Hydroxysteroid dehydrogenase-like protein 2 from Bacteroidota, possibly just one domain of it, was the target for this series of nanobody variants. The site was a largely helical patch mixing hydrophobic side chains with a few polar ones.

Target sequence: MNVREFLMDLPSKISPEAIEGKESLFHFLISGEEGGNFTARIKDGKAEVIEGLEDEPKCVIKTSDSVFSKILSGKQNPQMAVFTGKLKISNLSEMMKFAKVLGLM

Starting nanobody, 119 residues: QVQLQESGGGLVQAGGSLRLSCAASGYPVSTASHAWYRQAPGKEREFVAAIDTDGDTEYADSVKGRFTISRDNAKNTVYLQMNSLKPEDTAVYYCAALRTLRGELYLYWGQGTQVTVSS

In the starting model, all three binding loops (CDR1 to CDR3) and part of the framework met the target, around its Gln79, Met80 and Phe83. Every structure and outcome here is a computational prediction, not an assay result. Each variant was built from and compared with the reference, the best design up to that point.

## Variant 1: Ala35Gly and Ala96Val

This variant paired Ala35Gly in CDR1 with Ala96Val in CDR3, and its predicted binding was weaker than the reference's. Ala35 had rested against the target's Phe83, which Ala96 only grazed. The variant could not be placed reliably on the target. Removing one methyl group may have cost packing, or valine may have crowded the ring, but the two effects could not be separated.

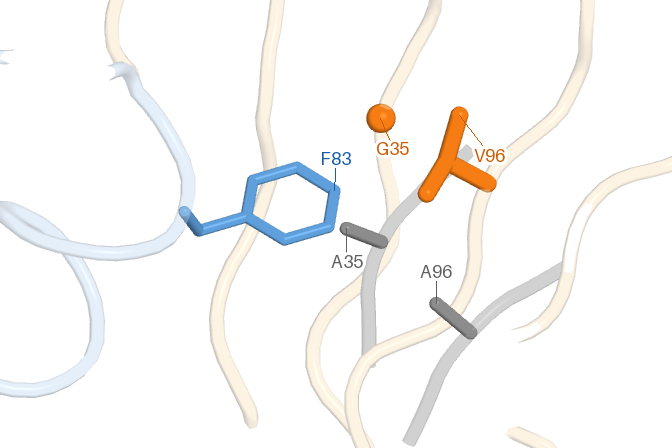
Ala35Gly and Ala96Val near the target's Phe83, with old side chains in gray, new ones in orange and target residues in blue. Only one of the repeated predictions is pictured each time, with dashes for its possible hydrogen bonds; the text counts only contacts that most of the models share.

## Variant 2: Ser33Tyr and Gly103Glu

With Ser33Tyr in CDR1 and Gly103Glu in CDR3, the target was predicted to be engaged less well. Ser33 had hydrogen-bonded to the target's Gln79 and packed against it and Phe83, while Gly103 had brushed the target's Met96 and Lys97. Both replacements added bulk and one added charge, but with no dependable binding geometry, neither could be singled out.

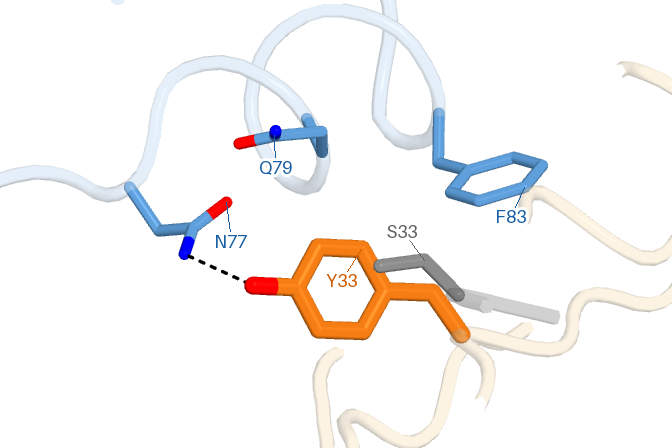
Ser33Tyr with the target's Asn77, Gln79 and Phe83.

## Variant 3: Ala35Arg and Leu98Val

Here was the deal with Ala35Arg in CDR1 plus Leu98Val in CDR3: modelled binding was worse. Both original residues had touched the target's Phe83, and Leu98 had also reached its Gln79 and Val82. The new arrangement was uncertain. A long, charged arginine could suit this hydrophobic spot poorly, and a shorter valine could leave a gap.

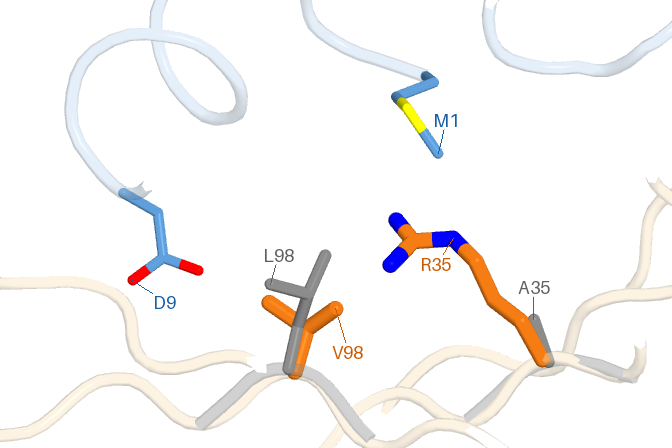
Leu98Val and Ala35Arg, with the old binder laid onto the new pose and the target's Met1 and Asp9 drawn.

## Variant 4: Ala50Val

After Ala50Val in CDR2, the modelled interface was plausibly less stable. Alanine's methyl group had sat against the target's Met80 and Phe83, and valine gave no trustworthy placement. Both side chains are hydrophobic, so lack of room was the likelier problem.

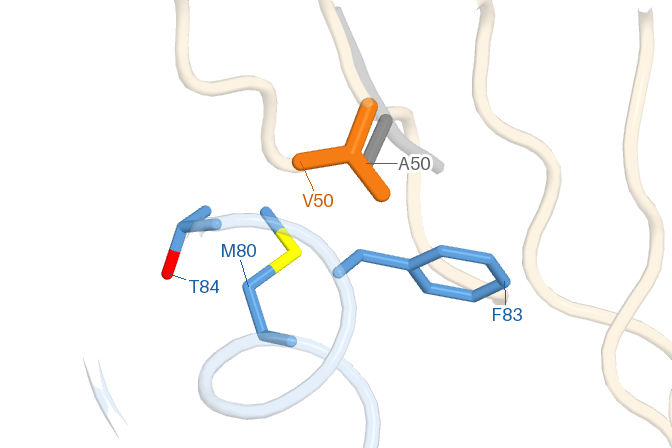
Ala50Val beside the target's Met80, Phe83 and Thr84.

## Variant 5: Asp52Ser

Following Asp52Ser in CDR2, the complex was predicted to hold about as well as before. Serine kept the contact with the target's Met80 but lost aspartate's hydrogen bond to its Asn77, suggesting that this bond brought little net benefit. The replacement was not carried forward.

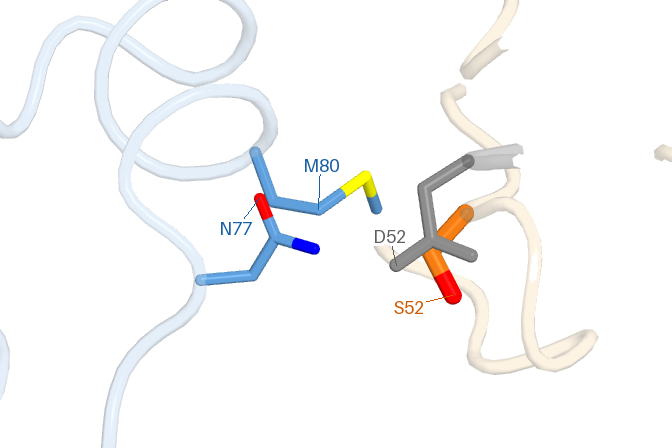
Asp52Ser with the target's Asn77 and Met80.

## Variant 6: His34Phe

Introducing His34Phe in CDR1 gave no real shift in predicted binding. Histidine and phenylalanine alike only skimmed the target's Phe83, so the more hydrophobic ring apparently had little to work with. The starting design remained the reference.

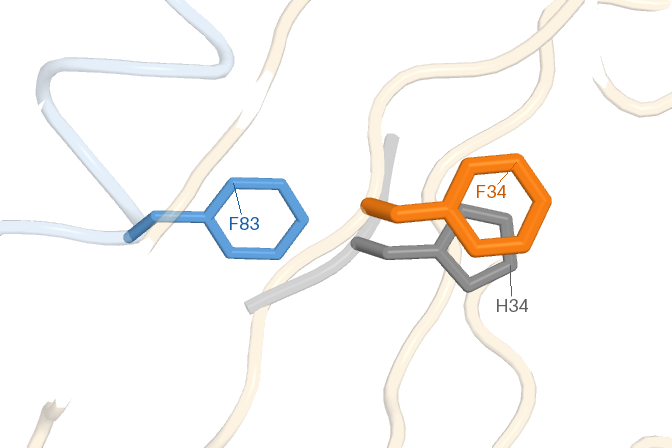
His34Phe and the target's Phe83.

## Variant 7: Leu98Phe

Next came Leu98Phe in CDR3, whose predicted binding was far stronger than the reference's. Phenylalanine met the same target residues as leucine, Gln79, Val82 and Phe83, and the binder's Leu107 gained a contact with the target's Met96. A broad aromatic ring probably filled the space beside Phe83 more completely. This variant became the reference.

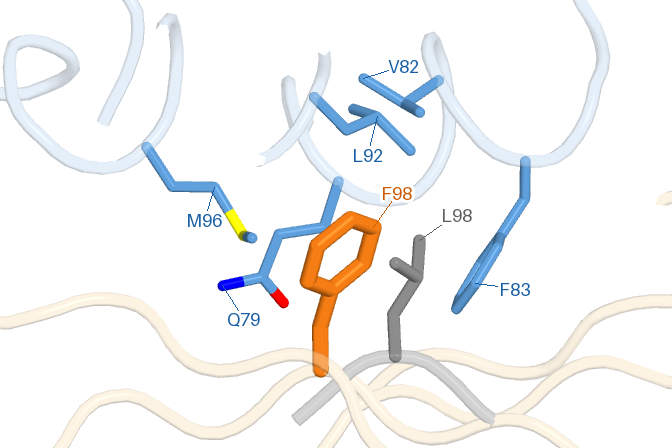
Leu98Phe among the target's Gln79, Val82, Phe83, Leu92 and Met96.

## Variant 8: Ile51Trp

With Ile51Trp in CDR2, computed engagement of the target was far worse. Ile51 had made only glancing contact with the target's Met80, and the variant had no reliable docked position, so contacts explained little. This position usually faces into a nanobody's core, where tryptophan might have distorted the loop.

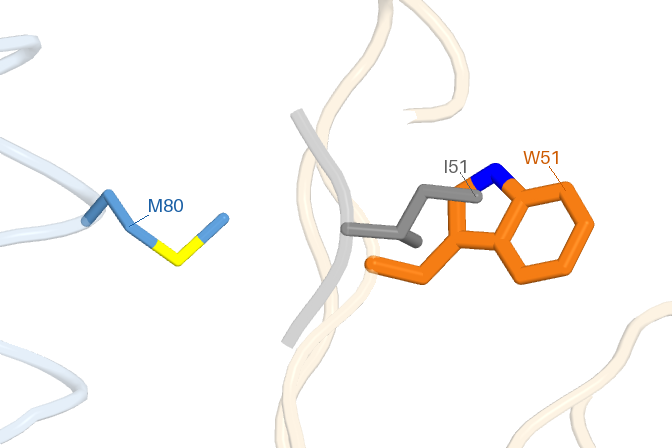
Ile51Trp and the target's Met80.

## Variant 9: Tyr106Gly and Leu107Phe

The story with Tyr106Gly and Leu107Phe, both in CDR3, was that predicted binding stayed about the same. Position 106 hardly met the target's Met96 before or after. Phe107 kept leucine's contact with the target's Leu92 and traded Met96 for Phe83. The binder's Ser33 picked up packing against Gln79 and Phe83, while its Leu105 lost touch with Gln79. Gains and losses may have cancelled, and neither replacement was kept.

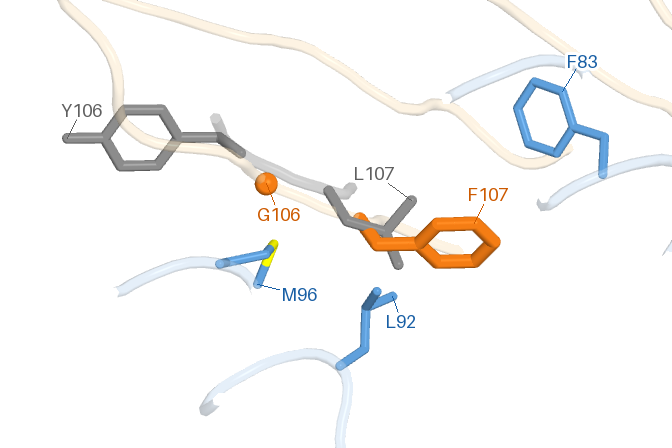
Leu107Phe and Tyr106Gly with the target's Phe83, Leu92 and Met96.

## Variant 10: Ala50Trp and Phe98His

After Ala50Trp in CDR2 and Phe98His in CDR3, the predicted interface looked far less stable. Ala50 had contacted the target's Met80 and Phe83, and Phe98 its Gln79, Val82 and Phe83. No convincing complex emerged. Tryptophan may have been too large, histidine too polar, or both.

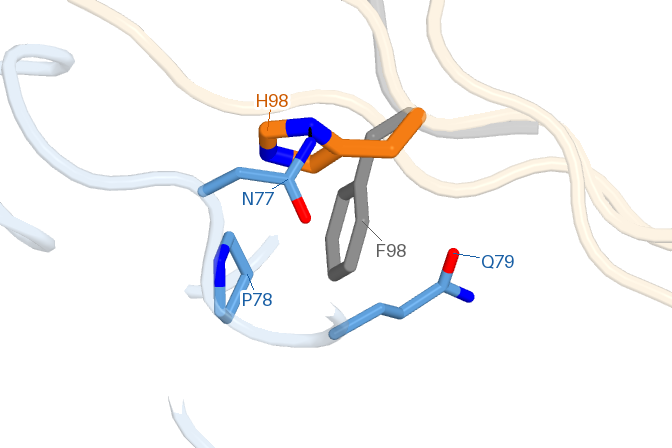
Phe98His, with the old binder laid onto the new pose and the target's Asn77, Pro78 and Gln79 drawn.

## Variant 11: Arg99Val

Owing to Arg99Val in CDR3, the complex was predicted to strengthen. Neither residue touched the target consistently. Elsewhere, the binder's Thr100 lost its hydrogen bond to the target's Gln79, and its Leu107 lost contact with Met96, so the contacts did not explain the gain. Valine may have favored a helpful loop shape next to Phe98. The new reference carried both Phe98 and Val99.

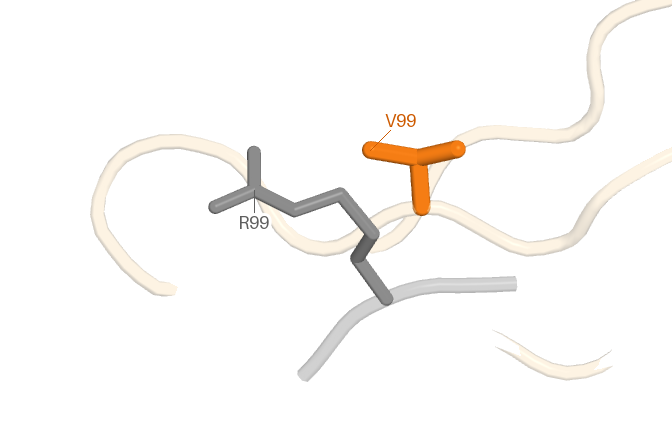
Arg99Val, with no target residue near enough to be drawn.

## Variant 12: Ala50Ile

Introducing Ala50Ile in CDR2 brought a steep decline in predicted binding. Where alanine had nestled against the target's Met80 and Phe83, isoleucine left the binder without a credible placement. Together with the valine and tryptophan variants, this suggested a space with room for little more than a methyl group.

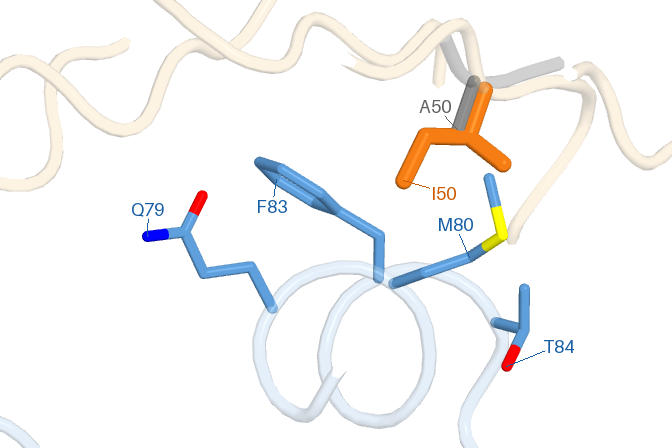
Ala50Ile with the target's Gln79, Met80, Phe83 and Thr84.

## Variant 13: Ser33Leu

The replacement assessed here was Ser33Leu in CDR1, and computed binding was weaker than the reference's. Leucine lay against the target's Gln79 and Met80, and the binder's Leu107 gained contact with Phe83, but serine's hydrogen bond to Gln79 disappeared. The added packing apparently did not repay the loss of a polar partner.

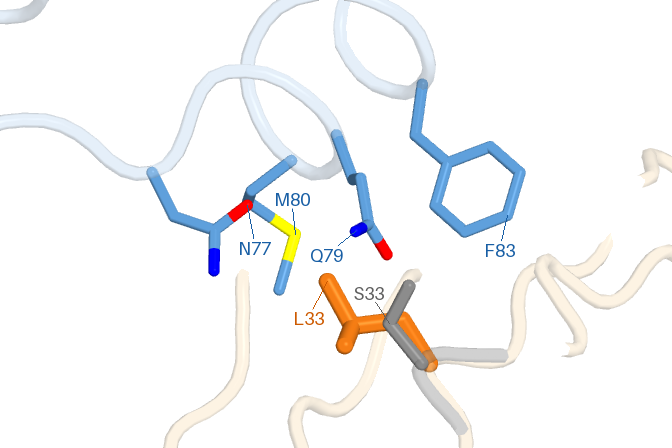
Ser33Leu with the target's Asn77, Gln79, Met80 and Phe83.

## Variant 14: Phe98Ile

With Phe98Ile in CDR3, the target was expected to be engaged less well. Isoleucine still reached the target's Gln79 and Phe83 but missed Val82, and the binder's Leu105 lost contact with Gln79. In return, the binder's Ser33 packed against Gln79 and Phe83, and its Asp52 hydrogen-bonded to Asn77. Like leucine before it, isoleucine seemed to fill this spot less well than phenylalanine.

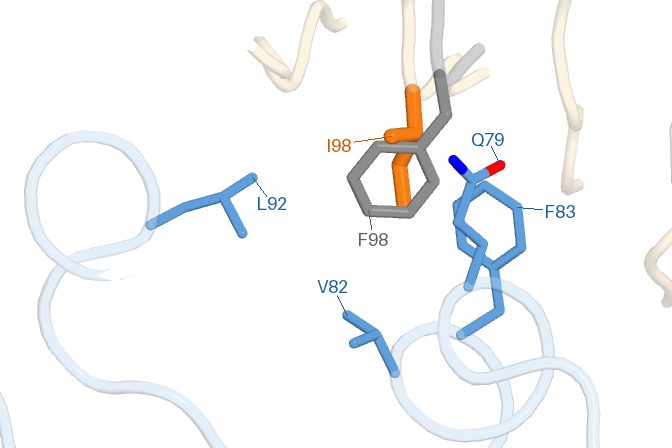
Phe98Ile among the target's Gln79, Val82, Phe83 and Leu92.

## Variant 15: Ser33Asn and Asp52Ser

As for Ser33Asn in CDR1 with Asp52Ser in CDR2, the prediction was better binding. Asn33 kept the hydrogen bond to the target's Gln79 and added contact with its Met80, which position 52 continued to touch. The binder's Phe98 also reached the target's Met105. Asp52Ser alone had been neutral, which hinted that asparagine mattered more, although that comparison used an earlier reference. Both replacements were carried forward.

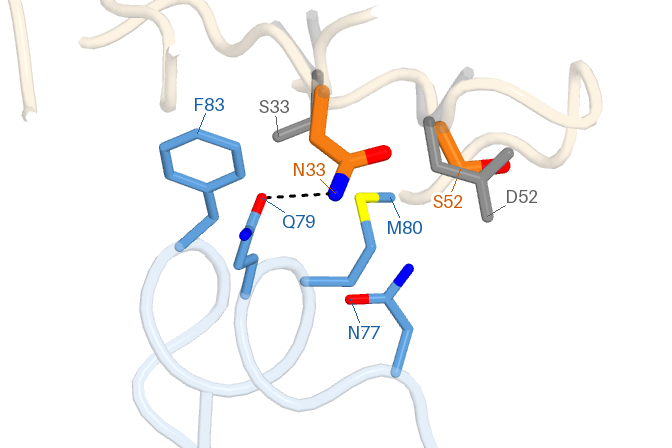
Ser33Asn and Asp52Ser with the target's Asn77, Gln79, Met80 and Phe83.

## Variant 16: Asn33Leu

After Asn33Leu in CDR1, the modelled interface appeared far less stable. Leucine contacted the target's Gln79 and Met80 but could not supply the hydrogen bond. The binder's Ser52 lost Met80 and its Phe98 lost the target's Met105, although its Ala96 and Leu107 gained packing against Phe83. Leucine and asparagine are similar in shape, so the result pointed to the value of the polar amide. Asn33 stayed.

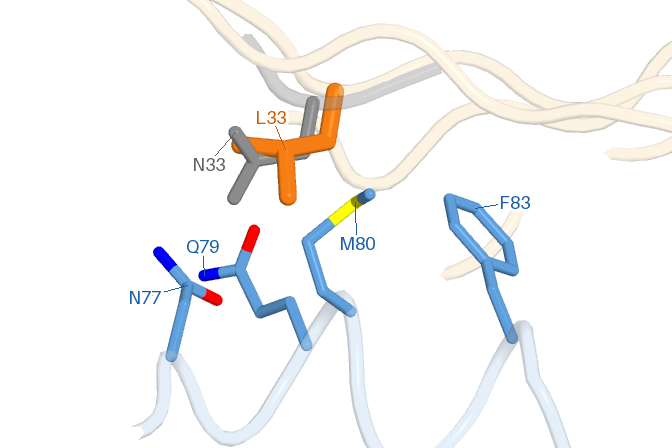
Asn33Leu with the target's Asn77, Gln79, Met80 and Phe83.

## What the predictions favor

The best design was variant 15, carrying Ser33Asn, Asp52Ser, Leu98Phe and Arg99Val. It was predicted to bind far better than the start, with a confidently modelled interface.

Final sequence: QVQLQESGGGLVQAGGSLRLSCAASGYPVSTANHAWYRQAPGKEREFVAAISTDGDTEYADSVKGRFTISRDNAKNTVYLQMNSLKPEDTAVYYCAAFVTLRGELYLYWGQGTQVTVSS

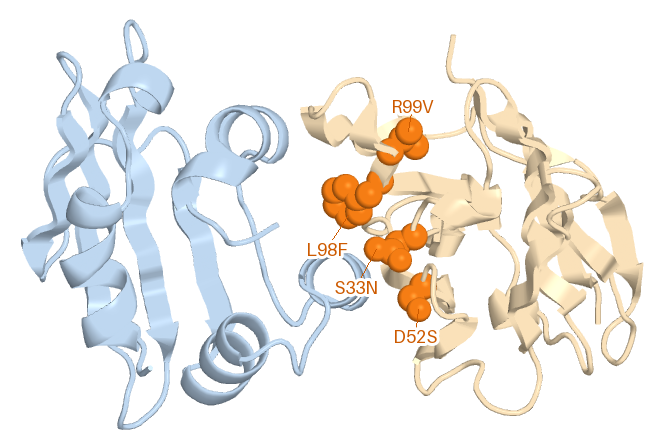
The whole final complex, with the target in pale blue, the binder in pale orange and side chains that differ from the start as orange spheres.

The predictions favor a binder that surrounds the target's Phe83 with a mix of large and small side chains. Phenylalanine was the best residue tried at binder position 98, where it finally touched the target's Gln79, Val82, Phe83, Met96 and Met105. The framework's Tyr37 and Phe47, never varied, added further rings, and Tyr37 hydrogen-bonded to the backbone of Phe83. Position 50 did best as alanine. Ala35 also looks worth keeping, though it was only replaced alongside other residues.

Around that center, the predictions favor a compact polar residue at position 33 that can hydrogen-bond to the target's Gln79, with Asn33 alongside Ser52 the best combination tried. Valine is preferred to arginine at 99, despite making no steady contact. The binder's Glu58, Leu105 and Leu107 complete the rim of the interface. The changes to avoid are extra bulk at 50, tryptophan at 51, leucine at 33 and an aliphatic side chain in place of the ring at 98.